The target is an SsgA family sporulation and cell division regulator from Pseudonocardia. Its site is a set of strands with a neighbouring helix, and the binder is a nanobody, numbered sequentially along its chain. Nothing here has been tested at the bench: structures and effects on binding alike are computed.

Target sequence: MTENTKTDSVQQDMFAVLHGQETPLLTRWTYRADDPFAVMMSIARPSGRWIDWLISRDLVDEGLTAPAGIGDVRLTPFTDDEFDVLEVKIGDDEGFASLEFDRDLIERFLDATYEIVAAGAESTVIDVEAEIEKITNSCAG

Starting nanobody: QVQLVESGGGLVQAGGSLRLSCAASGFTFDDSVMYWYRQAPGKEREWVAAIQGPRNLREYADSVKGRFTISRDNAKNTVYLQMNSLKPEDTAVYYCYVKWNGEYWGQGTQVTVSA

Structure prediction before any mutation:
Amino acid sequence: MTENTKTDSVQQDMFAVLHGQETPLLTRWTYRADDPFAVMMSIARPSGRWIDWLISRDLVDEGLTAPAGIGDVRLTPFTDDEFDVLEVKIGDDEGFASLEFDRDLIERFLDATYEIVAAGAESTVIDVEAEIEKITNSCAG
Amino acid sequence: QVQLVESGGGLVQAGGSLRLSCAASGFTFDDSVMYWYRQAPGKEREWVAAIQGPRNLREYADSVKGRFTISRDNAKNTVYLQMNSLKPEDTAVYYCYVKWNGEYWGQGTQVTVSA
Repeated sequence: MTENTKTDSVQQDMFAVLHGQETPLLTRWTYRADDPFAVMMSIARPSGRWIDWLISRDLVDEGLTAPAGIGDVRLTPFTDDEFDVLEVKIGDDEGFASLEFDRDLIERFLDATYEIVAAGAESTVIDVEAEIEKITNSCAG
Repeated sequence: QVQLVESGGGLVQAGGSLRLSCAASGFTFDDSVMYWYRQAPGKEREWVAAIQGPRNLREYADSVKGRFTISRDNAKNTVYLQMNSLKPEDTAVYYCYVKWNGEYWGQGTQVTVSA
């Protein structure tokens, strides 16, 4: 807009296809420069509430070309009927949900995040000495 | 600059049909989620329908399922809302919306459905 020539965040809505369902599920992906190592995937519930998943930006990027992740978040690229898909599995010991996204949309989102904080430049936006005083157990978010 | 311009609103009798258009520019239209919202006088703005390309994934509010159809024409950077079997309760200002590195709304187009 008029006075805001610099963006500290990017947000993008994306439909996911939940495995076993035909109706798409709305999600919202958010990146903030003050949490430069992570992206937030928010999932809309029927109740109108959002469930947030914090995911490493590097993990998402890796998942665009090869299976990535071994824990609560696992990403697998594949092609289905000429569409490039990213499968995002999320969950715990009791089960996983599998969400399928258009891989091009995920890539566009990542590109927008890299325009804010370039790959490899994440530590330049964090003052390491100042963050030692603030506990480094949260990866900026 | 992201710009959204709605058109096609008007006065129509109950049971009639109307087609709204939203011309979009200033962003990557082909694979964005595009939305229609509406706001009746004295009410909060409510979601109506959404579409995401290129696979044309669509979703609708329960109140309009079976009557409204959202579609898109990527060559024209335009989203449509075909409204059939219109009811007086569909009377509202209809807005096009996109979330693309920010939130952007069109100016709205008035739809009035008379009994």

On the target, a strand runs through Q11, Q12, D13 and F15, with R28 and F83 on other strands and L105 and R108 on the helix. At the outset, the binder's CDR1 reaches D13 and the helix, CDR2 covers F15 and F83, and CDR3 lies along Q11. Each step makes substitutions in the reference, the best design so far.

Would you expect G53L/K99N to help this binder engage the target?

Result: Yes, it is predicted to help greatly, and both substitutions enter the reference. In CDR3, K99 hydrogen-bonds to target Q11 but sits near the like charge of target R28. Neutral N99 keeps the Q11 bond and adds side-chain and backbone hydrogen bonds to D13. Binder Y35 also gains target L26, and binder N101 bonds to Q12. In CDR2, L53 only grazes target D102, as glycine did, so position 99 is the likelier source of the gain, though it is not tested alone.

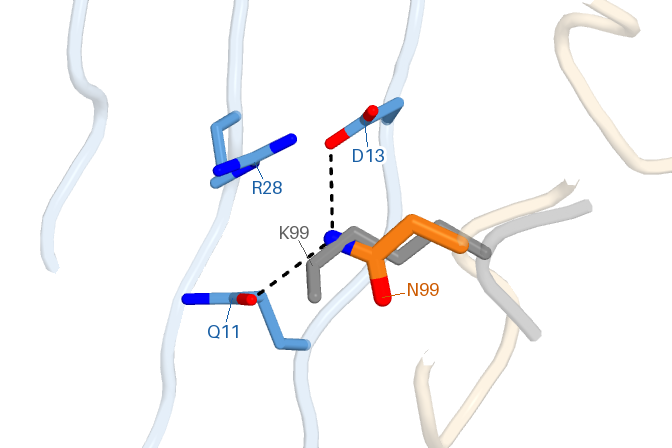
K99N beside target Q11, D13 and R28, with the old side chain gray, the new one orange and target residues blue. Each close-up shows one of several predicted models, with close polar atoms joined by dashes; the text follows the consensus of the predictions, so the two can differ.

Would R55W/E103R be a gain or a loss for binding to the target?

Result: A large predicted loss. In CDR2, R55 rests on target F83, while tryptophan spreads further, over V17, V85 and E100 to D102. In CDR3, R103 brushes target Q11 where glutamate had no lasting contact. Meanwhile binder N99 loses its backbone bond to D13, and binder N101 leaves V10. The broader CDR2 contact may come at the cost of CDR3's fit along the strand.

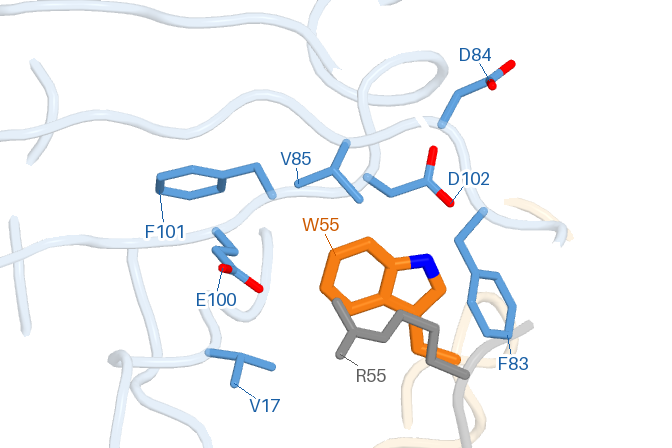
R55W with target V17, F83, V85, E100, F101 and D102.

Is V33D/N101Q a stronger binder, a weaker binder, or no change?

Result: A much weaker binder in the model, with a shifted pose. V33, in CDR1, lies against target D13, M14 and F15; aspartate instead pairs with R108, and binder D31 loses its own salt bridge there. In CDR3, the longer Q101 gives up asparagine's hold on target V10, Q11 and Q12. Placing an acid beside acidic D13 plausibly contributes to the shift.

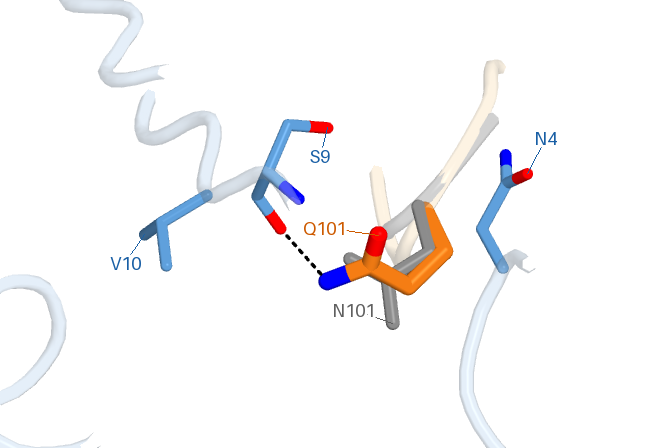
N101Q with target N4, S9 and V10, the old binder laid onto the new pose.

Is the E59G/N99R variant worse at binding than the reference?

Result: Yes, it is predicted to be far worse, and the model cannot place it reliably. Glycine removes a CDR2 side chain that rested on target F15. Arginine replaces the asparagine bonded to Q11 and D13, and would probably bring positive charge back near target R28.

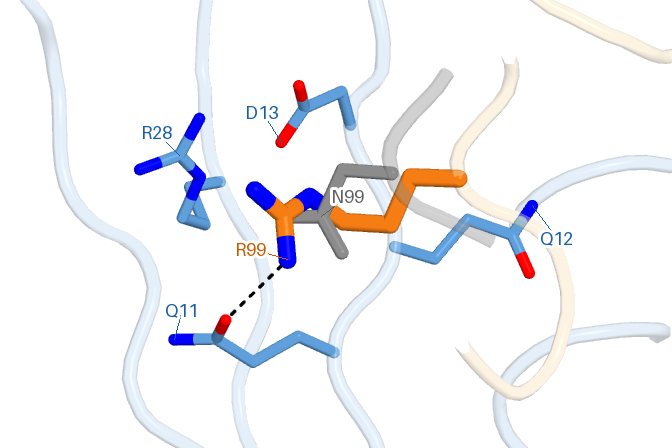
N99R with target Q11, Q12, D13 and R28.

How is the thermodynamic favourability of binding affected by R58T/N99K?

Result: It is predicted to go down. Position 58 in CDR2 only skims target F15 and P24 with either side chain. Lysine at 99, however, loses the hydrogen bonds to D13 and again crowds target R28, while the Y35 contact with L26 and the N101 bond to Q12 disappear. This mirrors the first step and strengthens the case for asparagine.

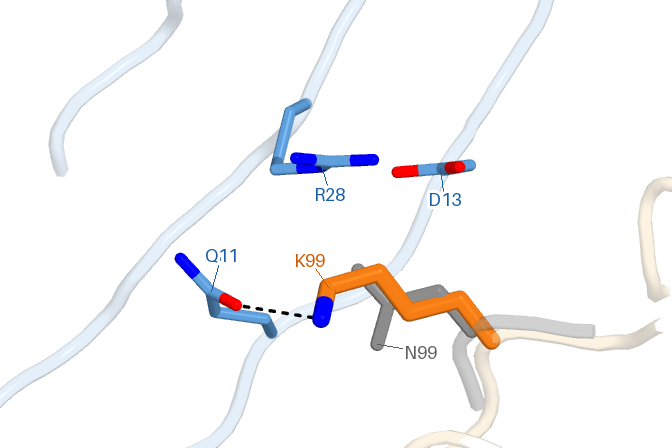
N99K with target Q11, D13 and R28.

Would you expect L57E/Y104I to help the binder engage?

Result: No, it should hinder engagement severely, and no dependable pose emerges. L57, in CDR2, covers target F15, V17 and P24, a nonpolar patch where a carboxylate would be costly to bury. Binder Y104 has no persistent target contact, although replacing it could still disturb CDR3.

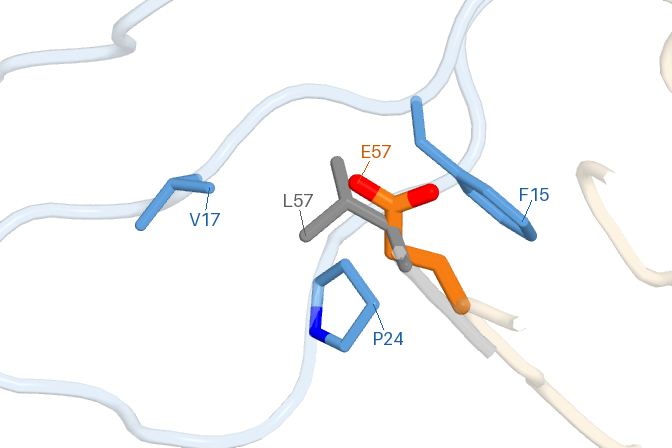
L57E with target F15, V17 and P24.

Would A50F/N101V be a gain or a loss for binding?

Result: A heavy predicted loss, with the binding position left uncertain. Small A50, in CDR2, sits directly against target F15, perhaps leaving no room for another ring. Valine at binder position 101 cannot supply asparagine's side-chain hydrogen bond to Q12. Either could be responsible.

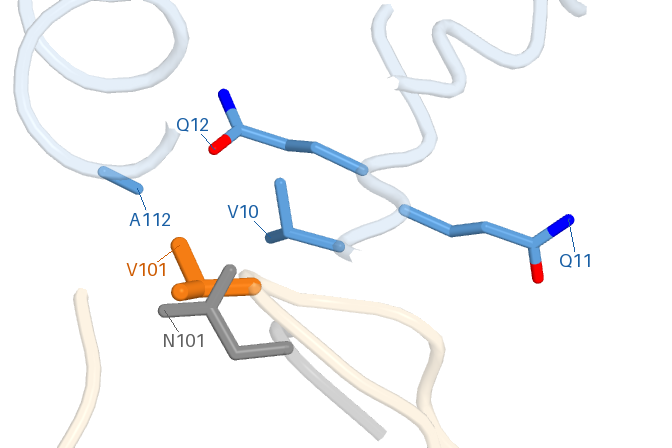
N101V with target V10, Q11, Q12 and A112.

Which bin does D31A/Y97D belong in: stronger, weaker, or no change?

Result: Weaker, by a wide computed margin. D31, in CDR1, touches target L105 and forms a salt bridge with R108; alanine still meets R108 but has no charge to offer it. In CDR3, Y97 grazes target R28, whereas aspartate finds no steady partner. Binder N101 also loses V10 and Q12, so both loops appear to loosen.

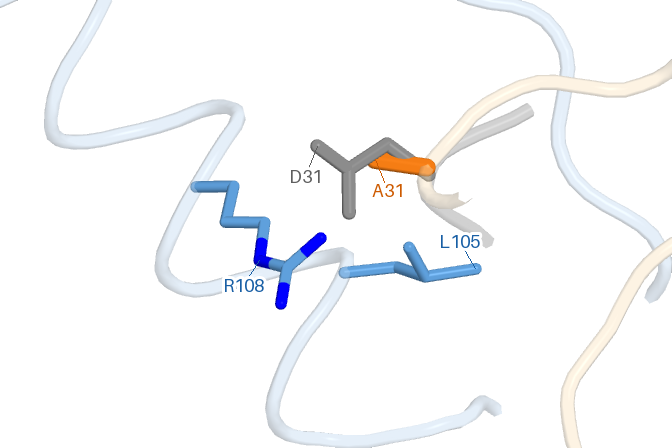
D31A with target L105 and R108.

Does I51V/Q52W bind worse than the reference?

Result: Yes, far worse by prediction, and without a trustworthy pose. Of these CDR2 neighbours, I51 hardly meets the target, while Q52 hydrogen-bonds to the backbone of F15 and lies against F15 and L105. A bulky indole probably cannot reproduce that fit, making it the more likely culprit.

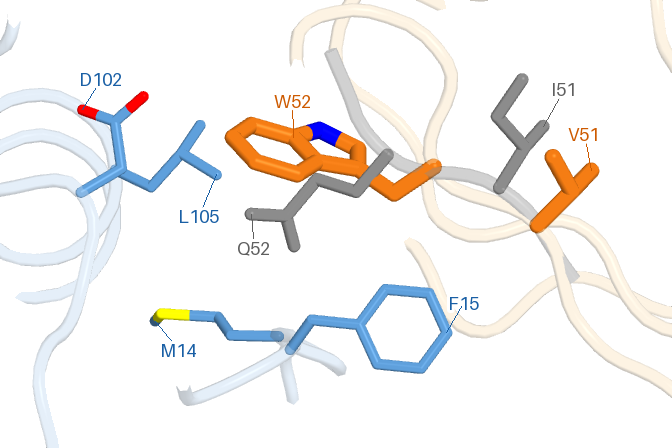
I51V/Q52W with target M14, F15, D102 and L105.

What does T28N/W100R do to the favourability of binding?

Result: It goes up in the model, and both substitutions join the reference. In CDR1, N28 drops threonine's faint contact with target R108. In CDR3, arginine lies against target Q12 as tryptophan did. Around them, binder D31 gains a backbone hydrogen bond to Q12, N101 adds a bond to the Q11 backbone, and N99 touches target R28, although some packing on D13, F15 and P24 is lost. Better polar pairing along the strand may explain the gain.

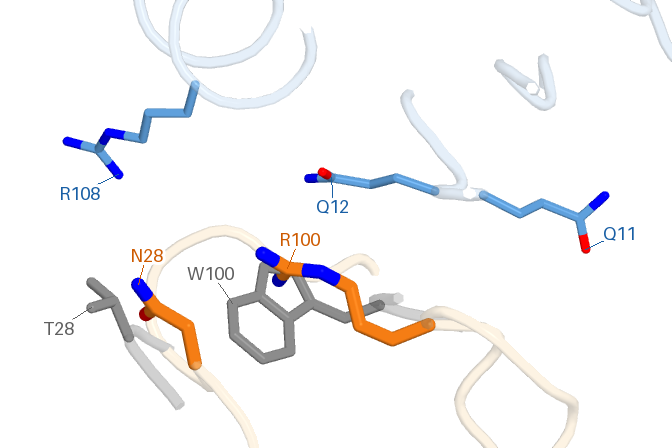
T28N/W100R with target Q11, Q12 and R108.

Would you expect Y35N/L57W to help engagement?

Result: No, it is predicted to hinder it greatly. Binder Y35 hydrogen-bonds to target D13 and rests on L26, and the shorter asparagine holds neither. Tryptophan at 57 covers the same F15 and V17 as leucine, adding no new partner, while binder D31 slips off L105. The missing tyrosine is the most visible cost.

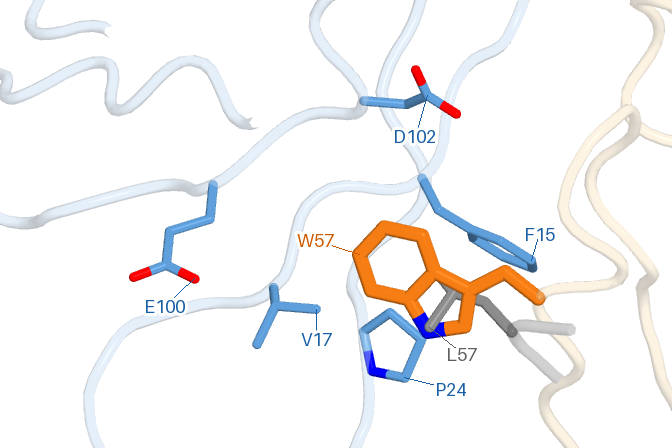
L57W with target F15, V17, P24, E100 and D102.

Would Q52I/R55W be a gain or a loss?

Result: A large predicted loss, and the model settles on no convincing pose. Isoleucine has no polar group to replace the bond from Q52 to the target's F15 backbone. Tryptophan at 55, which replaces the arginine on F83, has already appeared in one poorer design, so both remain suspects.

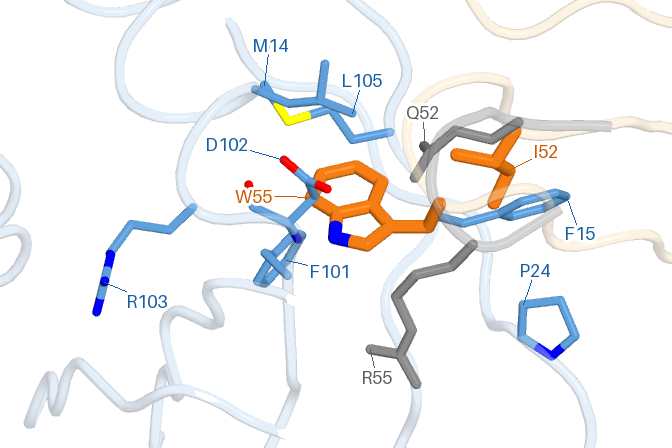
Q52I/R55W with target M14, F15, D102 and L105, the variant laid onto the earlier design's pose.

Would you sort D31E/A50T as stronger, weaker, or unchanged?

Result: Much weaker, according to the model. Glutamate keeps the salt bridge to target R108 and the contacts with Q12 and L105, and threonine still meets F15. Binder R100 leaves Q12, while L57 regains P24. These small shifts do not explain so large a drop.

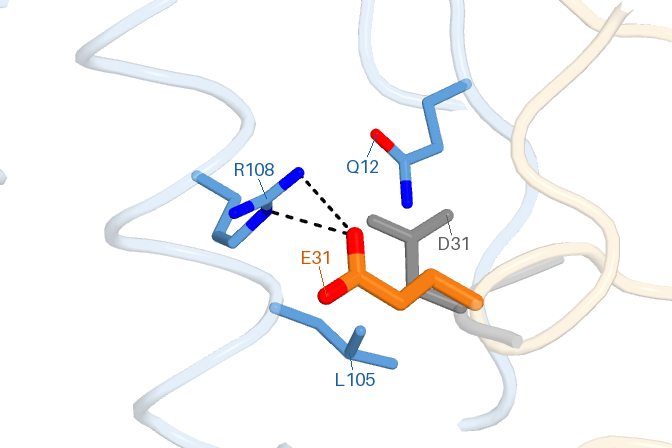
D31E with target Q12, L105 and R108.

Is D31L/P54L worse at binding than the reference?

Result: Yes, it is expected to be far worse. Leucine at 31 stays against target L105 and R108 but cannot form the salt bridge. In CDR2, replacing P54 trades contact with target F83 for L105, keeps D102, and removes a ring that may brace the loop. More nonpolar contact with the helix does not appear to compensate.

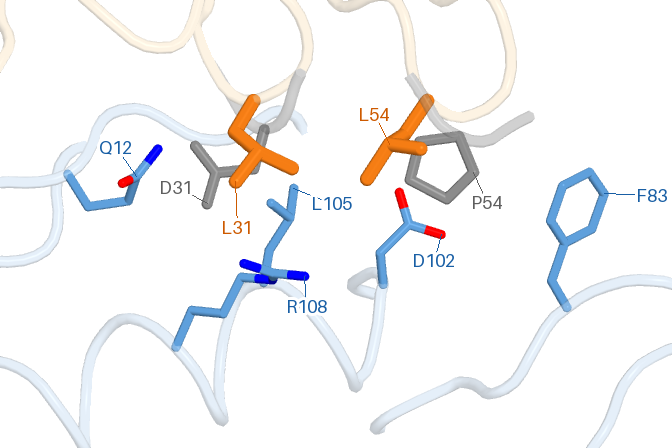
D31L/P54L with target Q12, F83, D102, L105 and R108.

How is the favourability of binding affected by L53F/L57F?

Result: It is predicted to go down. Position 53 merely brushes target L105 before and after. F57 keeps F15 and V17 and adds P24, and binder E59 returns to F15. The contacts alone do not account for the decline, and they warn us against equating more contact with a better design.

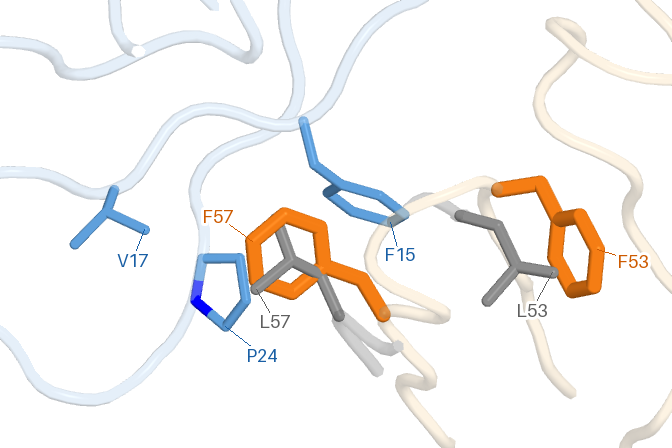
L53F/L57F with target F15, V17 and P24.

Should Y35W/Y97L help this binder engage the target?

Result: No, it should hinder engagement badly, and the modelled pose is unreliable. In this reference, Y35 hydrogen-bonds to target D13 and Y97 to target R28. Both hydroxyls are removed, and tryptophan may also be too wide for the space beside L26.

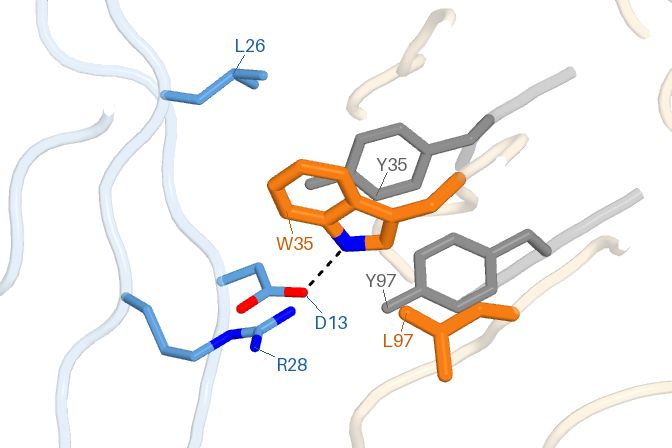
Y35W/Y97L with target D13, L26 and R28.

Would Y35N/A50P be a gain or a loss for binding?

Result: A predicted loss. Asparagine again fails to hold target D13 and L26, while proline keeps alanine's contact with F15. The drop is milder than with Y35N/L57W, so the accompanying substitution matters, but both results point to the value of tyrosine's reach.

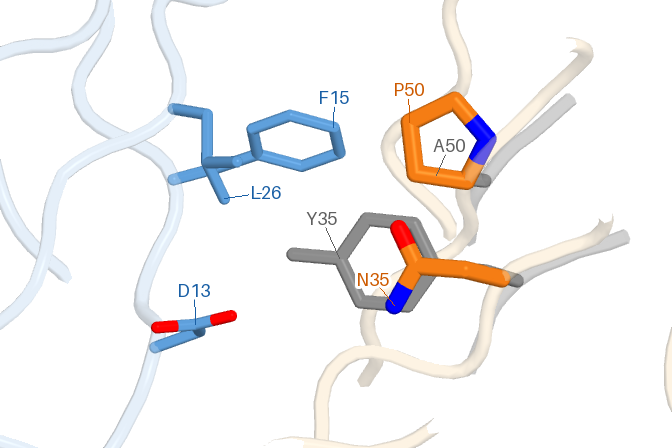
Y35N/A50P with target D13, F15 and L26.

Does S32A/L53K make a stronger binder, a weaker one, or no change?

Result: A stronger binder by prediction, and both substitutions are kept. Neither A32 in CDR1 nor K53 in CDR2 has a steady target contact, and the serine and leucine they replace had little or none. Elsewhere, binder R55 gains a salt bridge with target E100, binder R100 switches from packing on Q12 to hydrogen-bonding with it, and E59 regains F15. The benefit seems indirect, perhaps from loop shape or added positive charge near an acidic patch.

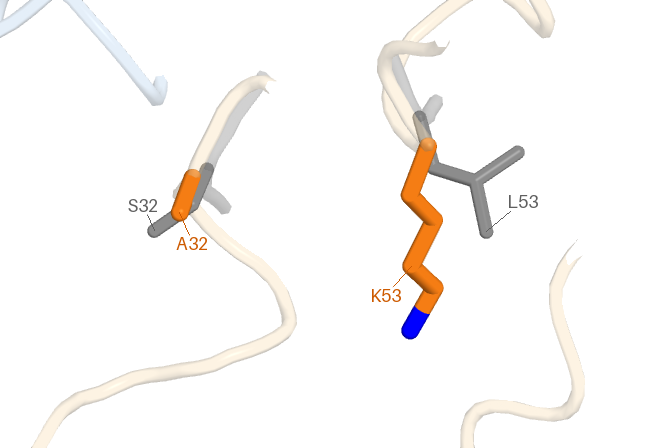
S32A/L53K, with no target residue close enough to be drawn.

This design is the best overall, carrying T28N/S32A/G53K/K99N/W100R. It is predicted to bind far better than the start, with a confidently modelled interface.

Final nanobody: QVQLVESGGGLVQAGGSLRLSCAASGFNFDDAVMYWYRQAPGKEREWVAAIQKPRNLREYADSVKGRFTISRDNAKNTVYLQMNSLKPEDTAVYYCYVNRNGEYWGQGTQVTVSA

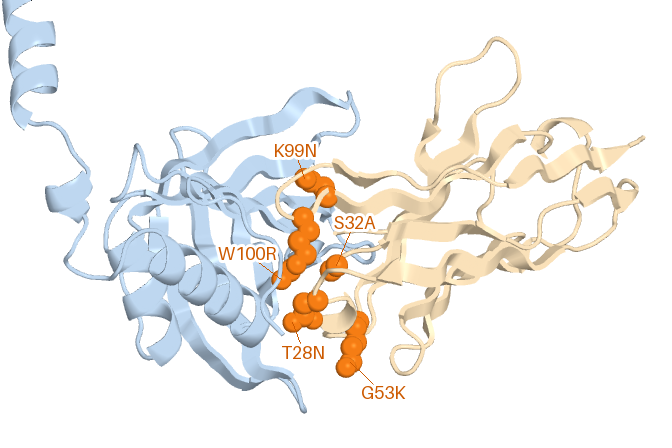
The whole final complex, target pale blue and binder pale orange, with side chains that differ from the start as orange spheres.

So what does this target want? Since substitutions come in pairs, preferences at single positions remain inferences. Along the target's Q11 to D13 strand, the predictions favor precise hydrogen bonding: neutral asparagines at binder positions 99 and 101, with arginine accommodated at 100. They favor tyrosine at 35 for target D13 and L26, tyrosine at 97 for target R28, and aspartate at 31 for R108.

Around target F15, they favor modest nonpolar side chains, the binder's V33, A50 and L57, with Q52 bonding to the backbone. Binder P54 and R55 cover the region of target F83, E100 and D102, while position 53 needs no direct contact.

The things to avoid are positive charge at binder position 99, new acids at 33 or 57, loss of the R108 salt bridge or the tyrosine hydrogen bonds, and added aromatic bulk in CDR2, which is predicted to bind worse in every pairing tried, even where it touches more of the target.